# Designing a minibinder for a Sphingobacterium redoxin

The target is a redoxin family protein from Sphingobacterium.

Target sequence: MKNKIIGTTTMKKYLTSLFLFMLMLGKLHGQTDFTKPEDTLTILEHPSSFSDLIKQFKGKVIYIDIMASWCKPCIQELKISKGLDQFFAKENIVKLYISIDNFGQTDKAIEILKTENIKGYFVTYQAPDGKPNQFATDLENLLLFDNKKQFRGIPIYAIVDKQGTLITNDAKRPSSGEELKKQLQKTNNSHN

Starting binder sequence: DDEEFDALAEVFFRSPGLDREVFRLFQDAQGAYDEDGSLDRYRALFERHPGFPEARRILEEILA

The two are predicted to dock like this:
Amino acid sequence: MKNKIIGTTTMKKYLTSLFLFMLMLGKLHGQTDFTKPEDTLTILEHPSSFSDLIKQFKGKVIYIDIMASWCKPCIQELKISKGLDQFFAKENIVKLYISIDNFGQTDKAIEILKTENIKGYFVTYQAPDGKPNQFATDLENLLLFDNKKQFRGIPIYAIVDKQGTLITNDAKRPSSGEELKKQLQKTNNSHN
Amino acid sequence: DDEEFDALAEVFFRSPGLDREVFRLFQDAQGAYDEDGSLDRYRALFERHPGFPEARRILEEILA
Repeated sequence: MKNKIIGTTTMKKYLTSLFLFMLMLGKLHGQTDFTKPEDTLTILEHPSSFSDLIKQFKGKVIYIDIMASWCKPCIQELKISKGLDQFFAKENIVKLYISIDNFGQTDKAIEILKTENIKGYFVTYQAPDGKPNQFATDLENLLLFDNKKQFRGIPIYAIVDKQGTLITNDAKRPSSGEELKKQLQKTNNSHN
Repeated sequence: DDEEFDALAEVFFRSPGLDREVFRLFQDAQGAYDEDGSLDRYRALFERHPGFPEARRILEEILA
């Protein structure tokens, strides 16, 4: 009688601990990705530079989605991107959302991402004090403006490799489907 | 109101031809709207947008 009760309680503890362990430690065993926190969207502290943002994810491919709360094409791509959630999880690809809303409109961008049940990481282009900084300048130089110094328009998609190198600032969008998957897999399989 | 704000923002940031200075001025116009609901900076910049014919076409599409 004592062993039956202890065994049942011990088994529940082990199963719960193993489940939480897999959720917290990631894909050590190549199983379903449960490494994401229970919070479906993680809001990052505003970075001092693009490099400081990207180094947080060293070892993983990053898919960057530059969006805004008022950007209808951006929102349509968010809706389509939900069909890729299993692919992003399987490939261990970081989804990084960058809003070009001004800081006072950040809550609108976050609410849209939450309403669409988007998982990943979020940061604003604009610093909390609204003043230009190195991070905003980095985004302008790397992602937001073309070689003629003209704003490219949003949505913009970019890919950073496992070493933190910006591979492209003109990545395929979610609606491109298999073309995006191939692009991300190629980057993920590179050992540059 | 939020509908007009959203339409003006979409028009400006979907329109090609914004240089960095004008882009930052539109970011400041969003700040003014957040602070007191004013669209005056947006309207002033809209009239001076270097790609105005394209911006107008996009605005007409959005409002249709």

All structures and changes in binding described here are computed predictions, not measurements.

## Step 1: D19W

Binder residue D19, in the loop between helices 1 and 2, only grazes the target's F145, K149 and Q150. With tryptophan here, the modelled interaction gets much weaker, and the starting design remains the running best.

The variant has no reliable predicted placement, so contacts cannot explain the loss. Aspartate just before a helix often caps it, and D19 may help shape the binder in this way.

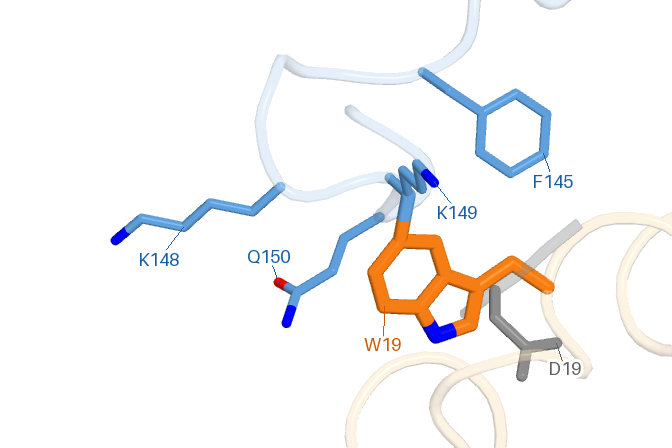
D19W near target F145, K148, K149 and Q150, with the old side chain in gray, the new one in orange and target residues in blue. These views use one predicted model apiece and draw its polar contacts as dashes; the description keeps to bonds found in a majority of the models.

## Step 2: D6A/R24P

In binder helix 1, D6 rests against target W70 and forms a salt bridge with K108. In helix 2, R24 pairs with target E140. The double replacement is a far poorer predicted binder and is dropped.

How it would sit on the target is uncertain. Neither new side chain can form a salt bridge, and proline tends to break helices, so either replacement could be responsible.

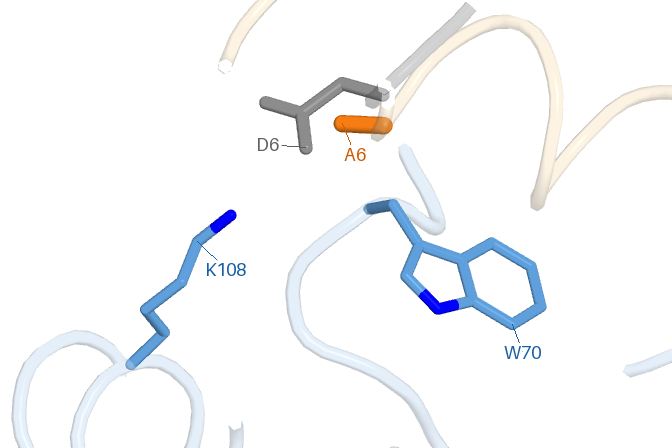
D6A, overlaid on the earlier design's pose, with target W70 and K108.

## Step 3: D6L

Binder D6, the partner of target W70 and K108, now changes alone, to leucine. The modelled interaction gets weaker, and D6 stays.

Leucine still touches W70 and reaches target K72, but the salt bridge is gone. Binder F5 and R14 also lose touch with target Q105 and P73, respectively. Nonpolar contact apparently does not make up for the charge pair.

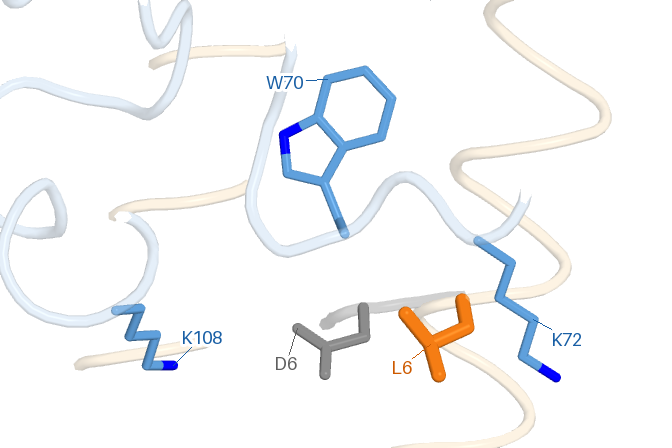
D6L beside target W70, K72 and K108.

## Step 4: D19L

Leucine replaces the binder's loop aspartate, which lightly brushes target F145, K149 and Q150. The result is a much poorer predicted binder, leaving the running best unchanged.

Again no trustworthy complex emerges. Leucine is much smaller than tryptophan, which suggests that losing aspartate's polar group matters more than added bulk.

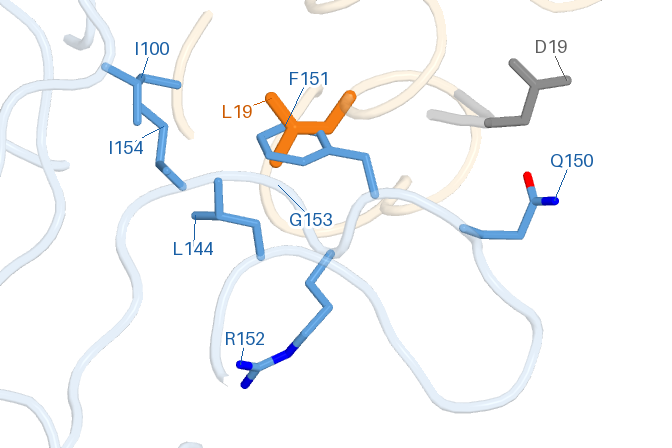
D19L, overlaid on the earlier design's pose, with target I100, L144 and Q150 through I154.

## Step 5: Q27K

Q27, in binder helix 2, lies against target Y125. With lysine, the modelled interaction gets much stronger, and this design becomes the running best.

K27 keeps the Y125 contact and adds hydrogen bonds to target N102 and the backbone of I100. Its long, flexible chain probably helps by carrying a donor to that backbone. The gain comes although binder F5 and D34 stop touching target Q105 and G104, respectively.

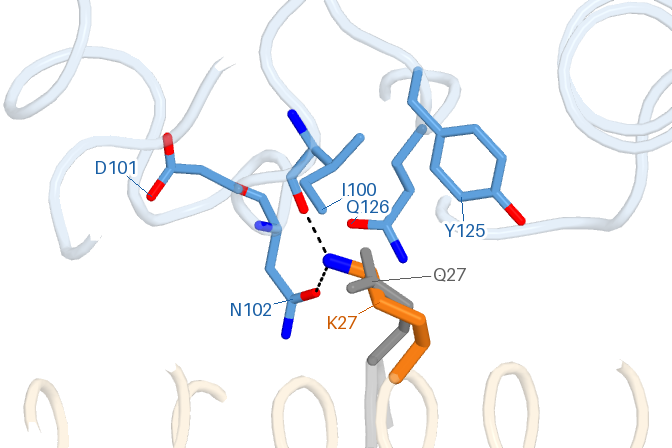
Q27K among target I100, D101, N102, Y125 and Q126.

## Step 6: F13Y/D34S

F13, in binder helix 1, sits against target W70 and F151, while D34 in helix 2 touches and hydrogen bonds to target Q105. The pair of replacements gives a better predicted binder, and both are carried forward.

Y13 keeps the same aromatic neighbors. S34 hydrogen bonds to target N102, while binder K27 gives up its own bond to that residue. The gain could come from either position.

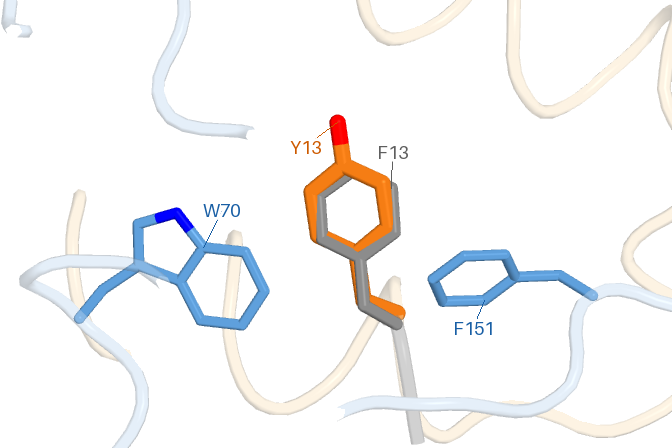
F13Y with target W70 and F151.

## Step 7: E10R/L18M

E10, in binder helix 1, touches target K72. Loop residue L18 leans on target F151, and its backbone hydrogen bonds to Q150 and the F151 backbone. Predicted binding is about the same after both replacements, so neither is kept.

M18 reproduces leucine's contacts, suggesting that another sizeable nonpolar side chain can serve. R10 gains contact with target W70 but brings a positive charge close to K72, effects that may cancel.

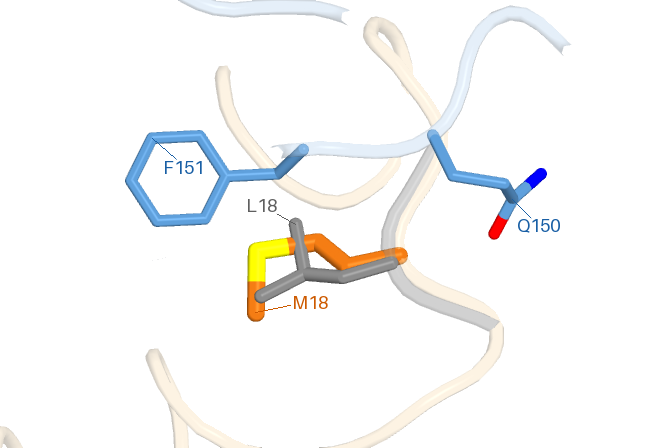
L18M alongside target Q150 and F151.

## Step 8: R20F/E35D

In binder helix 2, R20 lies against target E140 and F145, forms a salt bridge with E140 and hydrogen bonds to N141. Farther along, E35 touches target F103. The modelled interaction gets far weaker, and the variant is set aside.

F20 still meets E140 and F145 but makes none of arginine's polar bonds, and the shorter D35 has no lasting contact. Losing those bonds is a plausible cause, though position 35 may contribute.

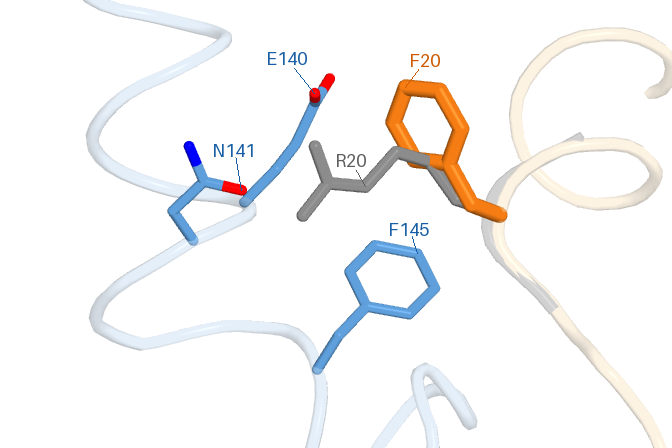
R20F facing target E140, N141 and F145.

## Step 9: S34Q/E35M

Binder S34 hydrogen bonds to target N102, and its neighbor E35 rests on target F103. Replacing both leaves the modelled interaction essentially unchanged, and the running best stands.

Q34 keeps the N102 bond and also touches target G104, bonding to its backbone, while M35 hardly reaches F103. Either a gain offsets a loss, or these contacts count for little.

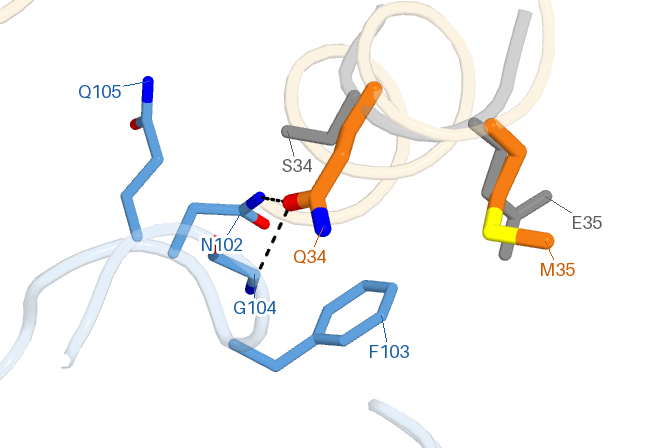
S34Q/E35M near target N102, F103, G104 and Q105.

## Step 10: R20V/F23Y

Binder R20 engages target E140, N141 and F145, and F23, a helical turn away, nestles against target Y125, F145 and F151. This variant is a much poorer predicted binder and is discarded.

V20 retains only the F145 contact, whereas Y23 keeps phenylalanine's partners. Elsewhere, the backbone of binder Q30 gains a bond to target N102, and that of binder G17 loses its bond to target Q150. As in step 8, the loss of arginine's polar bonds is the likely cause, but neither step isolates it.

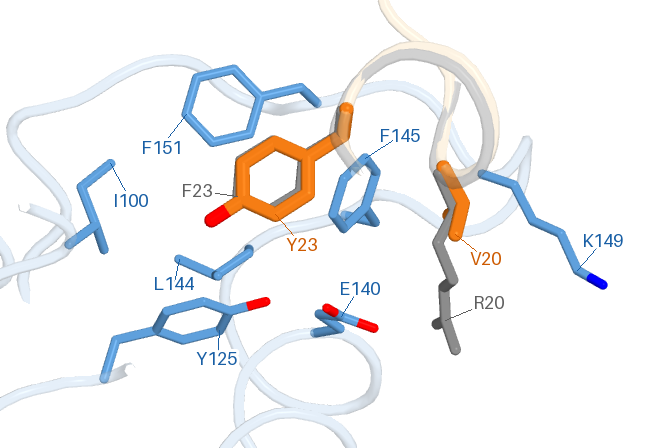
R20V/F23Y with target residues including Y125, E140, F145 and F151.

## Step 11: D19V

Valine takes the place of binder D19, which has only glancing contact with target F145, K149 and Q150. The modelled interaction gets much weaker, so aspartate is retained.

The variant cannot be placed on the target with any certainty. Hydrophobic side chains of very different sizes have now fared alike, which fits a structural role for aspartate without proving it.

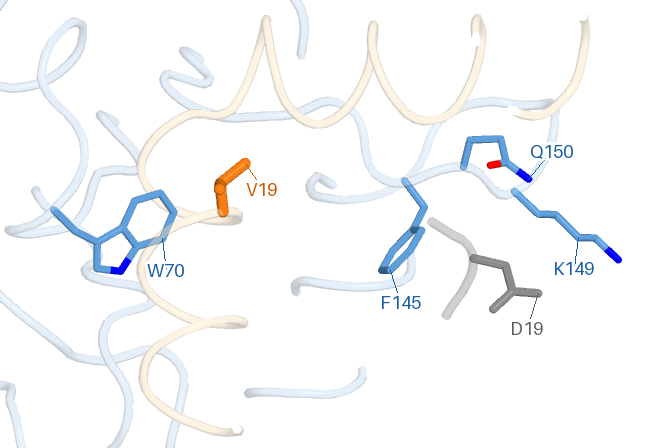
D19V, overlaid on the earlier design's pose, with target W70, F145, K149 and Q150.

## Step 12: Y13L

Binder Y13, whose ring meets target W70 and F151, becomes leucine. A far poorer predicted binder results, and tyrosine stays.

L13 touches the same residues, so the contacts alone do not explain the drop. A broad, flat ring probably fits these aromatic partners better than a smaller, branched side chain does.

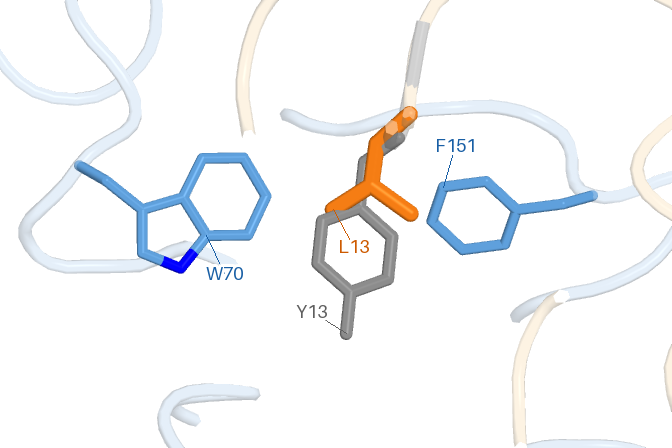
Y13L next to target W70 and F151.

## Step 13: R24H/K27Y

Binder R24 forms a salt bridge with target E140, while K27 lies on target Y125 and bonds to the I100 backbone. With both replaced, predicted binding holds roughly level, and the running best is unchanged.

H24 hydrogen bonds to E140. Y27 keeps lysine's contacts, bonds to the backbone of target D101 and touches D101, N102 and Q126. Its own backbone bonds to N102, which loses its bond to binder S34. These additions may be balancing the lost salt bridge, or may simply add little.

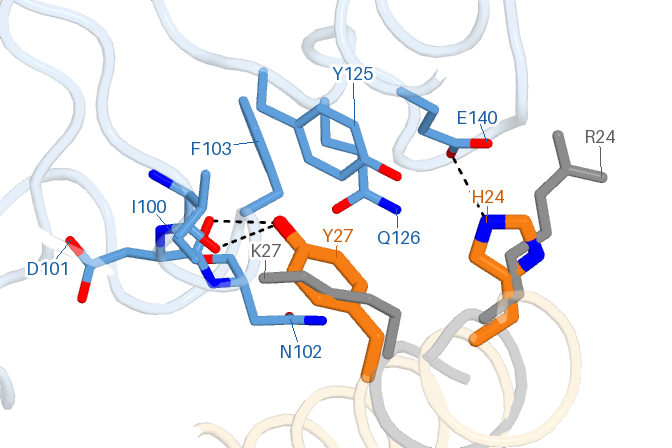
R24H/K27Y among target I100 through F103, Y125, Q126 and E140.

## Step 14: K27Q

Binder K27, in contact with target Y125 and the I100 backbone, reverts to the original glutamine. The modelled interaction stays about as strong, and K27 is kept.

Unlike in the starting design, glutamine now bonds to the I100 backbone and to target Q126, while still touching Y125. Binder R24 also gains a bond to target T137. The benefit in step 5 may therefore reflect reaching I100 more than adding a charge. A replacement's effect can depend on the surrounding sequence, which here includes Y13 and S34.

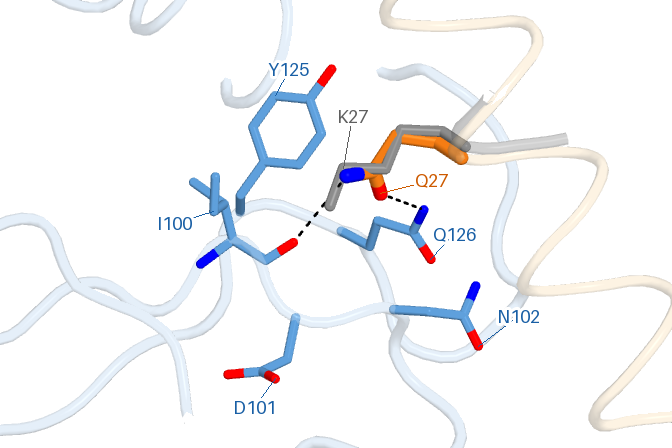
K27Q with target I100, D101, N102, Y125 and Q126.

## Step 15: E10Q/L18G

Binder E10 contacts target K72. L18 holds target Q150 and F151 through its backbone and touches F151 with its side chain. The modelled interaction gets far weaker, and neither replacement is adopted.

Q10 shifts to target W70. G18 keeps the backbone bonds but has no side chain to lay against F151. That gap and a more flexible loop are likely causes, although an effect of Q10 cannot be excluded.

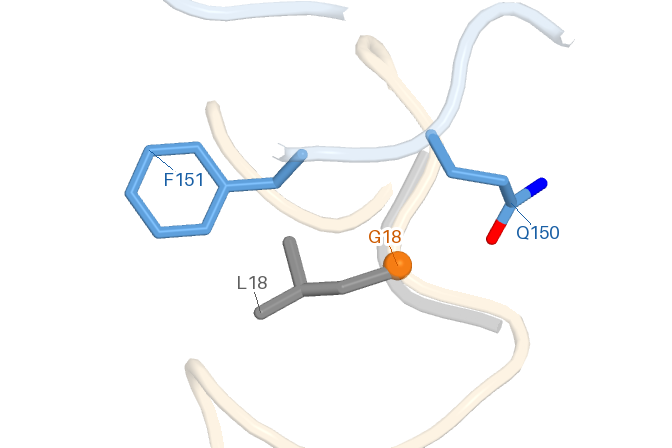
L18G beside target Q150 and F151.

## Step 16: S34N

Asparagine replaces binder S34, a hydrogen bond partner of target N102. The variant is about as good a predicted binder, so serine remains.

N34 preserves the bond, and the backbone of binder K27 also bonds to N102. Several neutral polar side chains seem able to fill this role.

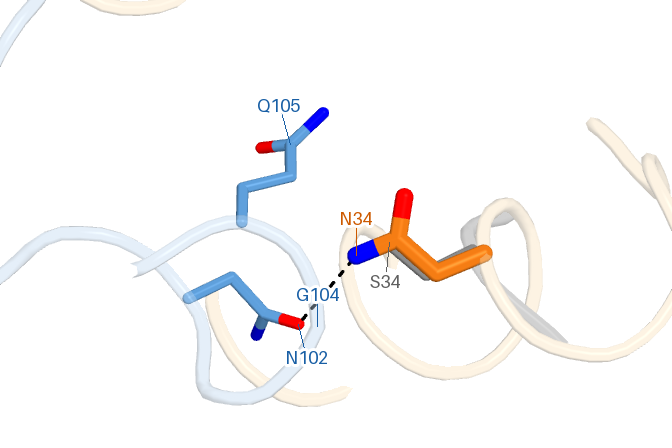
S34N near target N102, G104 and Q105.

## The overall best design

The best design comes from step 6 and carries F13Y/Q27K/D34S. It is a far better predicted binder than the start, and its interface is modelled with confidence.

Final binder sequence: DDEEFDALAEVFYRSPGLDREVFRLFKDAQGAYSEDGSLDRYRALFERHPGFPEARRILEEILA

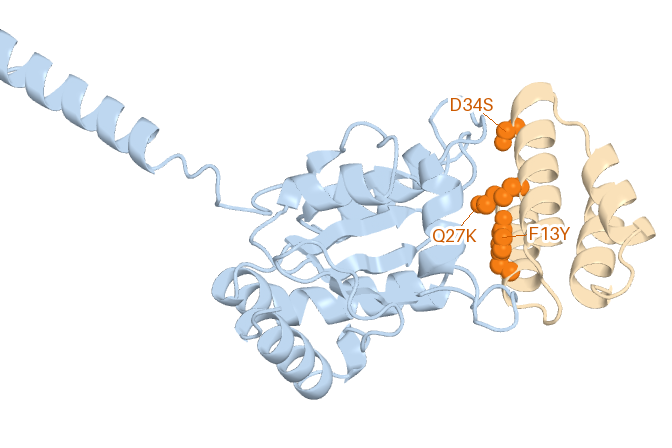
The whole final complex, with the target in pale blue, the binder in pale orange and the side chains changed by F13Y/Q27K/D34S as orange spheres.

## What this target wants from a binder

The predictions favor nonpolar contact with the target's aromatic W70, Y125, F145 and F151. The binder supplies it through an aromatic ring at 13, leucine or perhaps methionine at 18, and F23, while its loop backbone bonds to target Q150 and F151.

Around this core, they favor complementary charges: binder D6 for target K108, and binder R20 for target E140 and neighboring N141. R24 also pairs with E140, though histidine is tolerated there alongside Y27. Binder position 27 does best when it bonds to the target's I100 backbone, as lysine does and, in suitable backgrounds, glutamine or tyrosine. A neutral polar side chain at 34 suits target N102.

The predictions argue against hydrophobic replacements for binder D19, despite its faint contacts, and against leucine at 6 or 13. Nonpolar residues at 20, glycine at 18 and proline at 24 also look unfavorable, although each appears only together with another replacement.